Mutating a minibinder against a peptidase C39 domain

The target is a peptidase C39 domain-containing protein from Candidatus Saccharibacteria.

Target sequence: MAKSITQKLDYGCGVACFAFVCNMNFDEAIKFLGREYSVKNGWRPSDLSKELNSFGFNYKNYYVRKKVHIEYPLNSIVLIEKSQQYPVGHYLVLTPKGWMDPWINLPKTNDIRKAKSGFRKNLPGKAMYALIPISS

Starting binder sequence: MLSEETRKQLKRIETALKRMLRVLRDATQALEVIAISGEGAEEAEKAIKSLDEIKSKVLEILYVILDLLQ

Modelled complex:
């Protein structure tokens, strides 16, 4: 069974989503992406899509903050808005099992060493950006 | 020191292995839908496990290729 990807760095949610869609684990994705943004500020949507496309996928960025309803295809990666719970936003990816959340237990722990991943039925915040896979 | 032709062939292999990772992901996701439905779930889970083993081998090869290209 495909497993959720737990982020191992405080700002590593984007890398965890990259790892999931590229079919690798978190440490393997760090080899491709480096760790710099995952320890400081997080990955910008435009930069993350560039890396996905260099890996051989075809992703496009959309600003979706003001969209009322969006039907996301599988493997869409969503950045939710900043909030008290997610001070820099948070990345999740849509899977057959729901939204993979690289740090699903964040409210109960802010210690990255205790982070756990899982799957949610709904996004835990309002979508701001979406990286959407386009058929090639 | 790699020849130009050798580097070209290594890049072709890299491209192919990345495509295999995508195909394996897509097959795994399709099997997950089947497993969630309950019909054929045991067989689907066995297939997912086998696909994961194949993925691990593909990644192992990909990293060898990337090391040679550096």
């Amino acid at each position: 069974m495909a497993k959720s990807i737990t982020q191992k760095l405080d700002y590593g949610c984007g890398v965890a989503c990259f790892a999931f869609v590229c079919n690798m684990n978190f440490d393997e994705a760090i080899k491709f992406l480096g760790r710099e943004y995952s320890v400081k500020n997080g990955w910008r949507p435009s930069d993350l899509s560039k890396e996905l496309n260099s890996f051989g996928f075809n992703y496009k960025n959309y600003y979706v903050r003001k969209k009322v309803h969006i039907e996301y295809p599988l493997n869409s990666i969503v950045l939710i808005e900043k909030s008290q719970q997610y001070p820099v936003g948070h990345y999740l990816v849509l899977t057959p099992k729901g939204w993979m959340d690289p740090w699903i237990n964040l409210p109960k722990t802010n210690d990255i060493r205790k982070a756990k991943s899982g799957f949610r039925k709904n996004l835990p915040g309002k979508a701001m950006y979406a990286l959407i896979p386009i058929s090639s | 020191m790699l020849s130009e032709e050798t580097r070209k062939q290594l890049k072709r292999i890299e491209t192919a292995l990345k495509r295999m990772l995508r195909v394996l992901r897509d097959a795994t996701q399709a099997l997950e839908v089947i497993a969630i439905s309950g019909e054929g779930a045991e067989e689907a889970e066995k297939a997912i496990k086998s696909l994961d083993e194949i993925k691990s081998k593909v990644l192992e090869i990909l990293y060898v290729i990337l090391d040679l290209l550096q």

Every structure and every effect on binding described here is computed, and none has been measured.

1. What does L59T do to the starting design, our first baseline? Leu59, in the binder's second helix, rests against target Met24. The predicted effect is negative, and the baseline stays. The variant has no reliable placement on the target, so its contacts cannot be read. Threonine may be too polar a partner for the methionine.

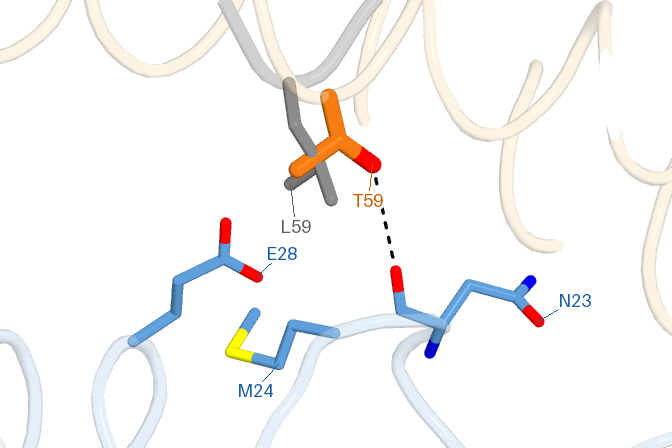
L59T beside target Asn23, Met24 and Glu28, with the old side chain in gray, the new one in orange and target residues in blue. Each close-up shows one of several predicted models, with close polar atoms joined by dashes; the description keeps to bonds found in a majority of the models.

2. How does L21I/R22M/T28I/Q29H fare in the first helix? Leu21 lies against target Phe55 and makes a backbone hydrogen bond to target Asn23, while Arg22 bonds to the backbone of target Gly56 and leans on Phe57. Thr28 grazes target Ala2, and Gln29 bonds to target Asn75 and touches Pro96. The variant ranks worse and is dropped. Its position is uncertain; lost polar contacts could be responsible, but no mutation can be singled out.

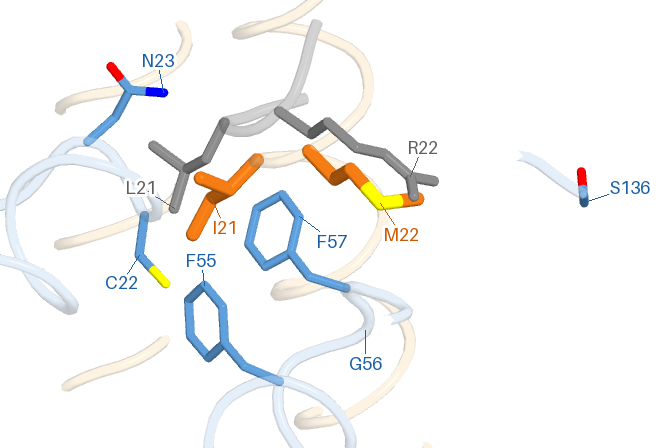
L21I and R22M with target Cys22, Asn23, Phe55, Gly56 and Phe57.

3. What follows from K18Y/Y63I, which changes both helices? Lys18 touches target Phe55, and Tyr63 covers Glu28, Lys31 and Phe32 on a target helix. Predicted affinity is lower, so neither mutation is kept. No dependable complex emerges. A tyrosine ring at 18 may crowd the target's Phe55 loop, although its effect cannot be separated from that of Y63I.

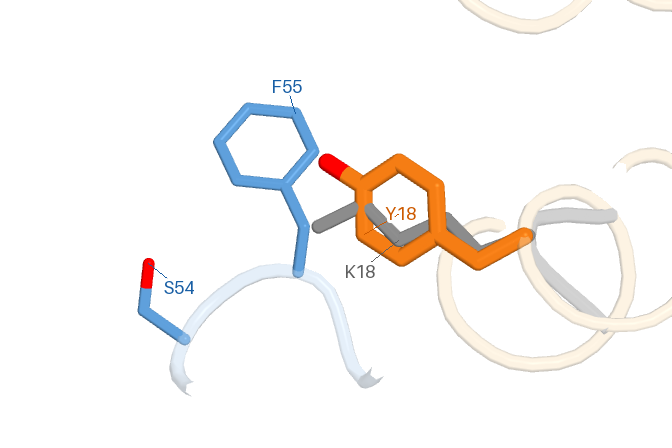
K18Y next to target Ser54 and Phe55.

4. What happens when V33P puts a proline in the first helix, where Val33 meets target Pro96? The mutation is predicted to be tolerated, with no gain, and the baseline stands. Pro33 has no lasting contact, and the binder shifts. Its Leu21 loses the bond to target Asn23 and its Arg25 loses some packing, while its Lys55 and Leu59 reach target Glu28, the lysine through a salt bridge. These gains and losses may roughly cancel.

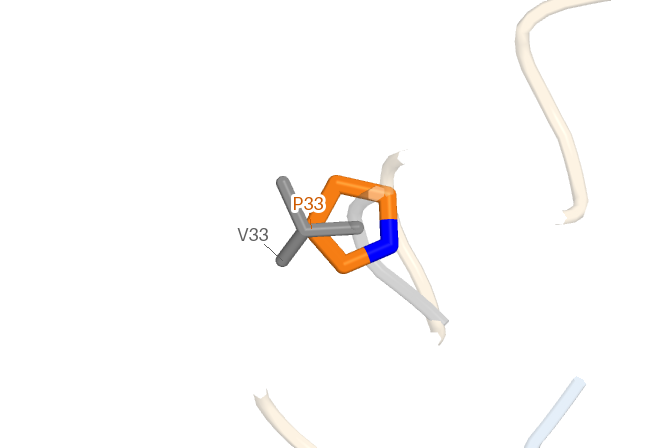
V33P, with the old binder laid onto the new pose and no target residue near enough to draw.

5. And L24S/Q29H? In the first helix, Leu24 only brushes target Asn23, whereas Gln29 hydrogen-bonds to Asn75 on a target strand and touches Pro96. The pair is predicted to be damaging and is set aside. No convincing binding mode is found. Both variants containing His29 have fallen behind, which casts suspicion on it, but serine could also weaken the binder's helical structure.

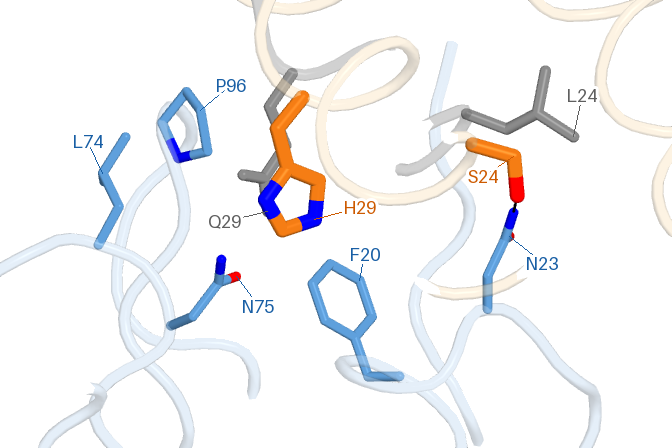
Q29H and L24S with target Phe20, Asn23, Leu74, Asn75 and Pro96.

6. What comes of E14Q, at a first-helix glutamate with no stable target contact? It is predicted to be advantageous and becomes the baseline. Gln14 makes no stable contact either, but the binder moves: its Glu32 meets target Met1 and its Leu59 meets target Glu28, while its contacts from Leu21 to Asn23, Arg25 to Asn75 and Gln29 to Pro96 lapse. Removing a negative charge may matter, but the contacts do not explain the gain.

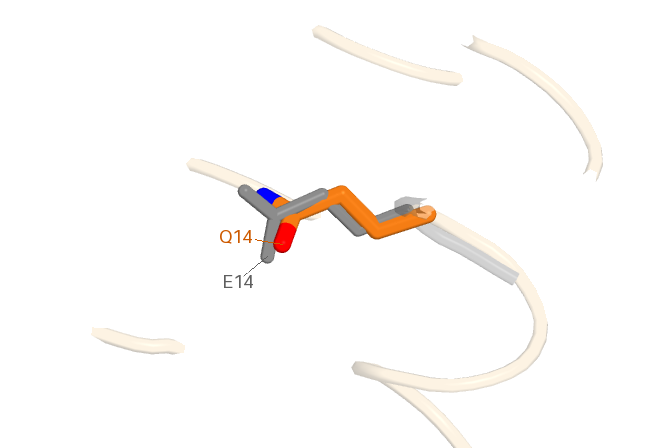
E14Q, with the old binder laid onto the new pose and no target residue within drawing range.

7. Where does L21M/T28R take the first helix? Leu21 sits against target Phe55, and Thr28 now skims target Asn23. The variant ranks better, and both mutations carry forward. Met21 touches target Met24 as well as Phe55, while Arg28 still only skims Asn23. Binder Arg19 gains a bond to the backbone of target Ser54 and contact with Phe55, and binder Asp52 bonds to target Asn23. Flexible methionine plausibly fits this hydrophobic patch well, though it is not tested alone.

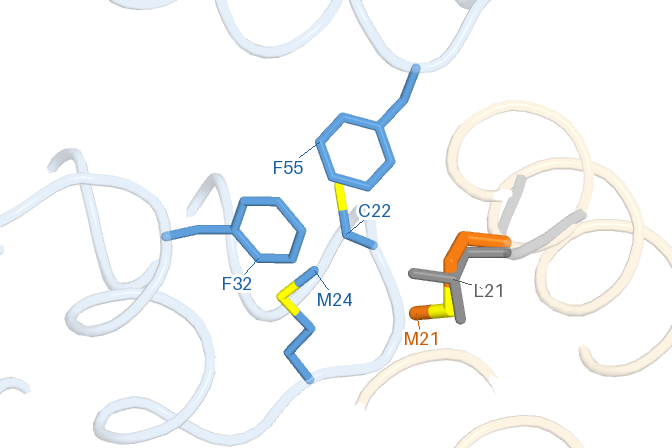
L21M among target Cys22, Met24, Phe32 and Phe55.

8. What about K18G/Q29Y? In this baseline, Lys18 lies against target Phe32, Ser54 and Phe55 and hydrogen-bonds to the serine, while Gln29 bonds to target Asn75. Predicted affinity is higher, making this the new baseline. Gly18 scarcely touches target Phe55 and Phe57, and Tyr29 lies on target Met1 and Ala2. The binder resettles: its Thr15 meets target Phe55 and Gly56, its Arg19 trades earlier contacts for a backbone-to-backbone bond with Phe55, and its Met21 leaves target Met24. Glycine may let the helix approach the loop, or the tyrosine's packing may supply the benefit.

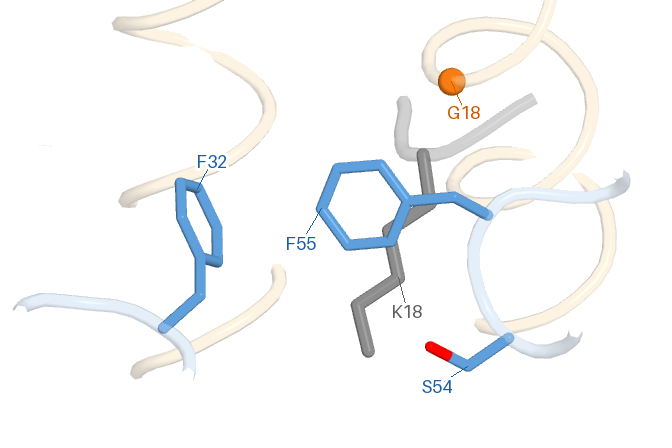
K18G with target Phe32, Ser54 and Phe55.

9. Does I36D make a difference? Ile36, in the first helix, initially touched target Pro96 but by now has no persistent partner. The mutation is predicted to be harmless, yet brings no improvement and is not adopted. Asp36 finds no partner either, so the position probably lies outside the present interface.

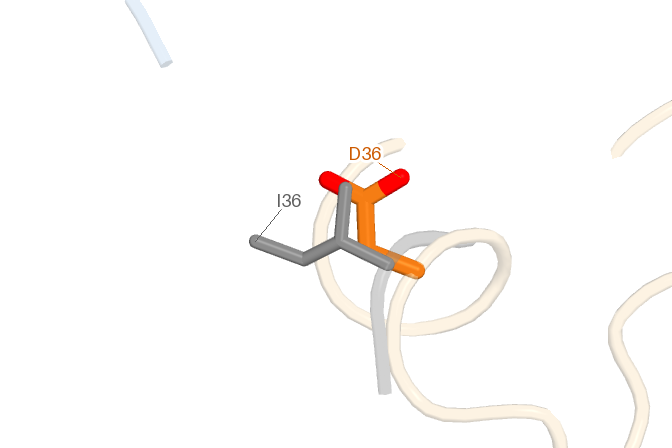
I36D, with no target residue close enough to appear.

10. How does the binder respond to L24I/K55V/L59N/L66D? Leu24 grazes target Asn23. Along the second helix, Lys55 touches that asparagine and bonds to its backbone, Leu59 contacts target Met24, Glu28 and Phe32, and Leu66 also rests on Phe32. The predicted effect is strongly negative, and the baseline is unchanged. The binder cannot be placed with any certainty. A likely cause is that polar groups replace leucines facing a hydrophobic surface, while position 55 loses its hydrogen-bonding side chain.

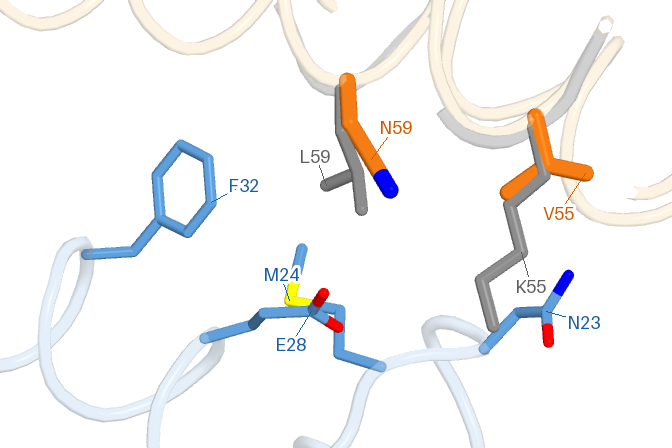
L59N and K55V, with the variant laid onto the earlier design's pose, near target Asn23, Met24, Glu28 and Phe32.

11. What does L66K do on its own, late in the second helix where Leu66 touches target Phe32? It is predicted to be helpful and joins the baseline. Lys66 keeps the Phe32 contact and adds a salt bridge to target Glu51. Binder Lys55 pairs with target Glu28, and binder Leu62 reaches target Phe55. Binder Thr15 swaps its packing for a bond to the backbone of target Ser54, and binder Arg22 loses a bond to target Tyr59. Lysine probably suits this site because its carbon chain covers the ring while its tip reaches the acid, which an aspartate would repel.

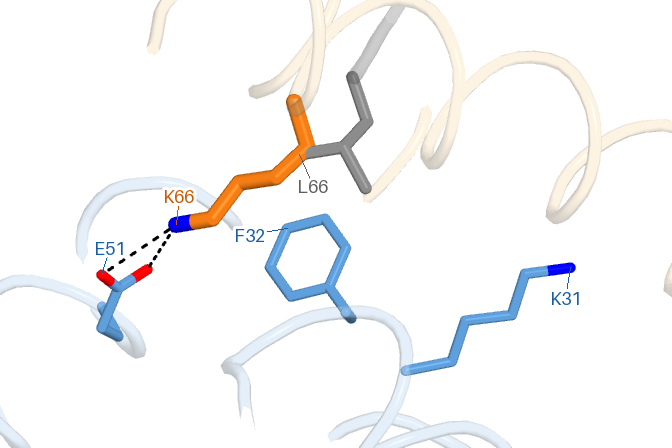
L66K beside target Lys31, Phe32 and Glu51.

12. What is the result of R22S/K55L? Arg22 leans on target Phe57, and Lys55 touches target Asn23 while forming a salt bridge with target Glu28. The variant ranks far worse and is discarded. It yields no trustworthy complex. Serine may be too short to cover the phenylalanine, and leucine cannot hydrogen-bond to the polar groups facing position 55; either could account for the drop.

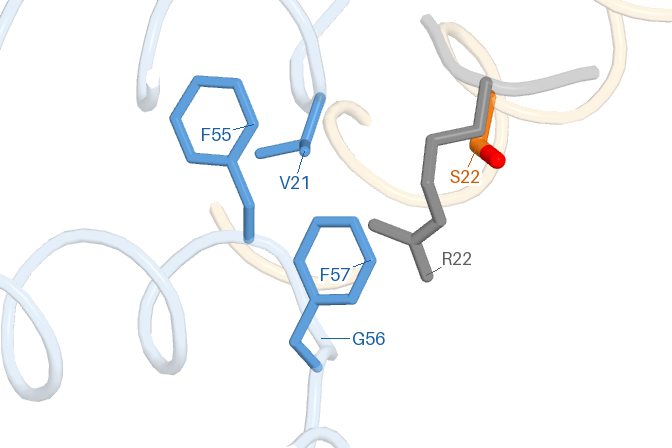
R22S, with the variant laid onto the earlier design's pose, near target Val21, Phe55, Gly56 and Phe57.

13. How much does Q9K matter, early in the first helix where Gln9 has no regular target contact? Predicted affinity is about the same, so the baseline holds. Lys9 also stays clear of the target, which probably explains the indifference. Binder Arg25 loses a bond to the backbone of target Phe20 at no evident cost.

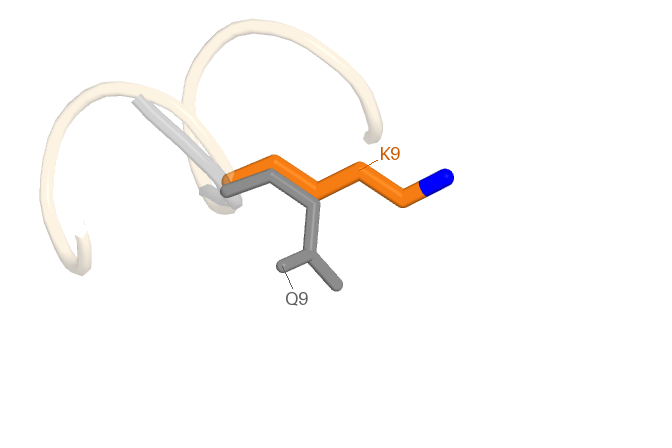
Q9K, with no target residue near enough to be shown.

14. What should we expect from R19L/K55F? Arg19 lies against Gly56 in the target loop, and Lys55 still engages target Asn23 and Glu28. The pair is predicted to be very harmful and is not kept. Its placement is unresolved. Valine, leucine and phenylalanine at 55 have now all accompanied steep declines, suggesting that this polar site disfavors hydrophobic side chains, though each came with other mutations.

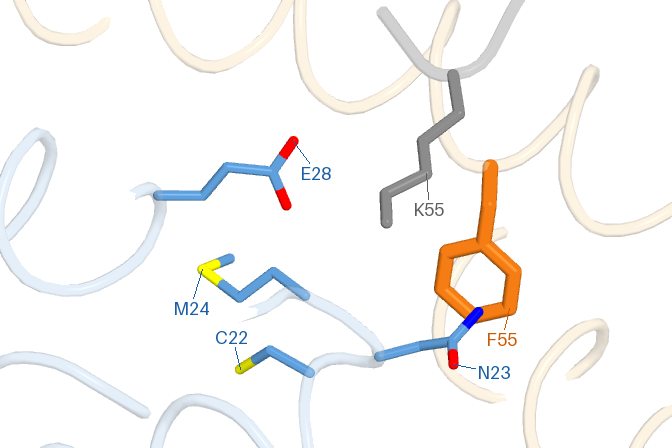
K55F with target Cys22, Asn23, Met24 and Glu28.

15. How does G18L/Y63V compare with the baseline? Gly18 lightly touches target Phe55, while Tyr63 bonds to the backbone of target Glu28 and covers Lys31 and Phe32. Predicted affinity is much lower, and the baseline remains. No reliable arrangement is found. Like tyrosine before it, leucine at 18 may be too bulky beside the loop, and valine at 63 may cover too little of the target helix.

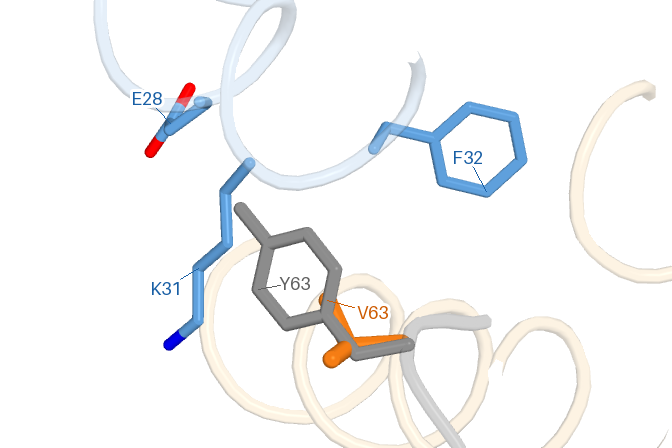
Y63V facing target Glu28, Lys31 and Phe32.

16. What does A30T/K55S/L59V/Y63I bring? Ala30 has no sustained target contact. In the second helix, Lys55 engages target Asn23 and Glu28, Leu59 touches target Met24 and Glu28, and Tyr63 bonds to the Glu28 backbone while covering target Lys31 and Phe32. The predicted effect is positive, and all four enter the baseline. Thr30 stays clear of the target, Ser55 hydrogen-bonds to Asn23, and Val59 and Ile63 preserve the packing. Binder Met21 gains contact with target Cys22, and binder Arg25 with target Val21 and Asn75, although both lose hydrogen bonds, as does binder Thr15. Smaller side chains may seat the helix more snugly as a group. Y63I also appeared in variant 3, so its value seems to depend on its company.

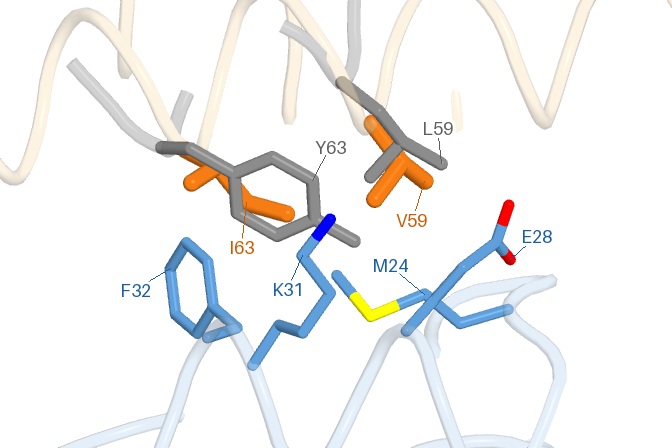
Y63I and L59V against target Met24, Glu28, Lys31 and Phe32.

17. What happens with R25K/E45Y? Arg25, in the first helix, bonds to the backbone of target Val21 and nestles against Val21, Asn23 and Asn75; Glu45, in the second, just reaches target Met1. The variant is predicted to be severely damaging and is dropped. It has no credible position on the target. Lysine keeps the charge but lacks arginine's broad, flat hydrogen-bonding group, a plausible cause, although Tyr45 may contribute.

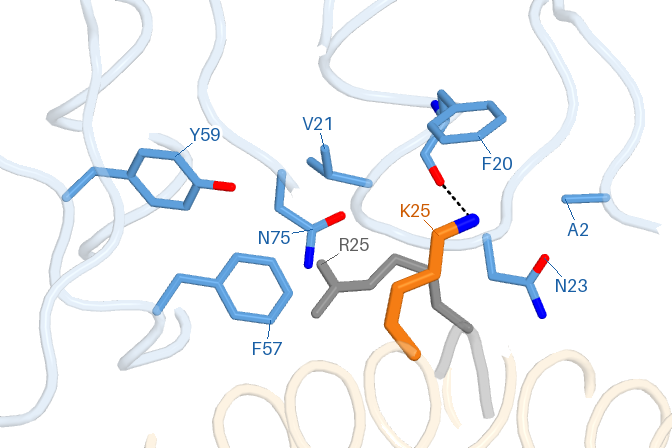
R25K with target Phe20, Val21, Asn23, Phe57 and Asn75.

The best design overall is variant 16, which ranks far better than the start and has a confidently predicted interface. It carries E14Q/K18G/L21M/T28R/Q29Y/A30T/K55S/L59V/Y63I/L66K.

Final binder sequence: MLSEETRKQLKRIQTALGRMMRVLRDARYTLEVIAISGEGAEEAEKAIKSLDEISSKVVEILIVIKDLLQ

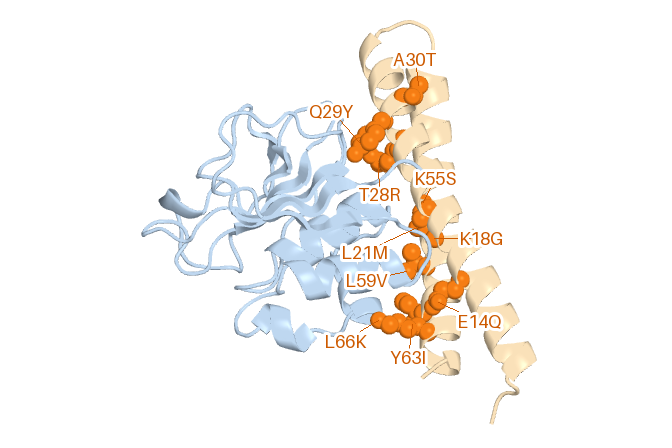
The whole final complex, with the target in pale blue, the binder in pale orange and side chains that differ from the start as orange spheres.

So what does this target want? On the binder's first helix, the predictions favor a neutral Gln14 against target Phe55, little bulk at 18, and a flexible Met21 against target Cys22 and Asn23. They favor keeping Arg22 over target Phe57 and Arg25 bonded to the backbone of target Val21. In the final model, binder Tyr29 packs against target Phe20 and Pro96 and bonds to Asn75, while binder Arg28 and Glu32 hold the target's N-terminal segment.

On the second helix, they favor small polar groups at 55 and 56, where serines bond to target Asn23 and Glu28. Hydrophobic Val59, Leu62 and Ile63 together cover target Met24, Phe32 and Phe55, and Lys66 both packs against target Phe32 and pairs with Glu51, the clearest lesson from a single mutation.

The predictions argue against polar residues at binder position 59. More tentatively, since these mutations came in groups, they disfavor bulky residues at 18, histidine at 29, hydrophobic residues at 55, an acid at 66, and replacing the arginines at 22 and 25.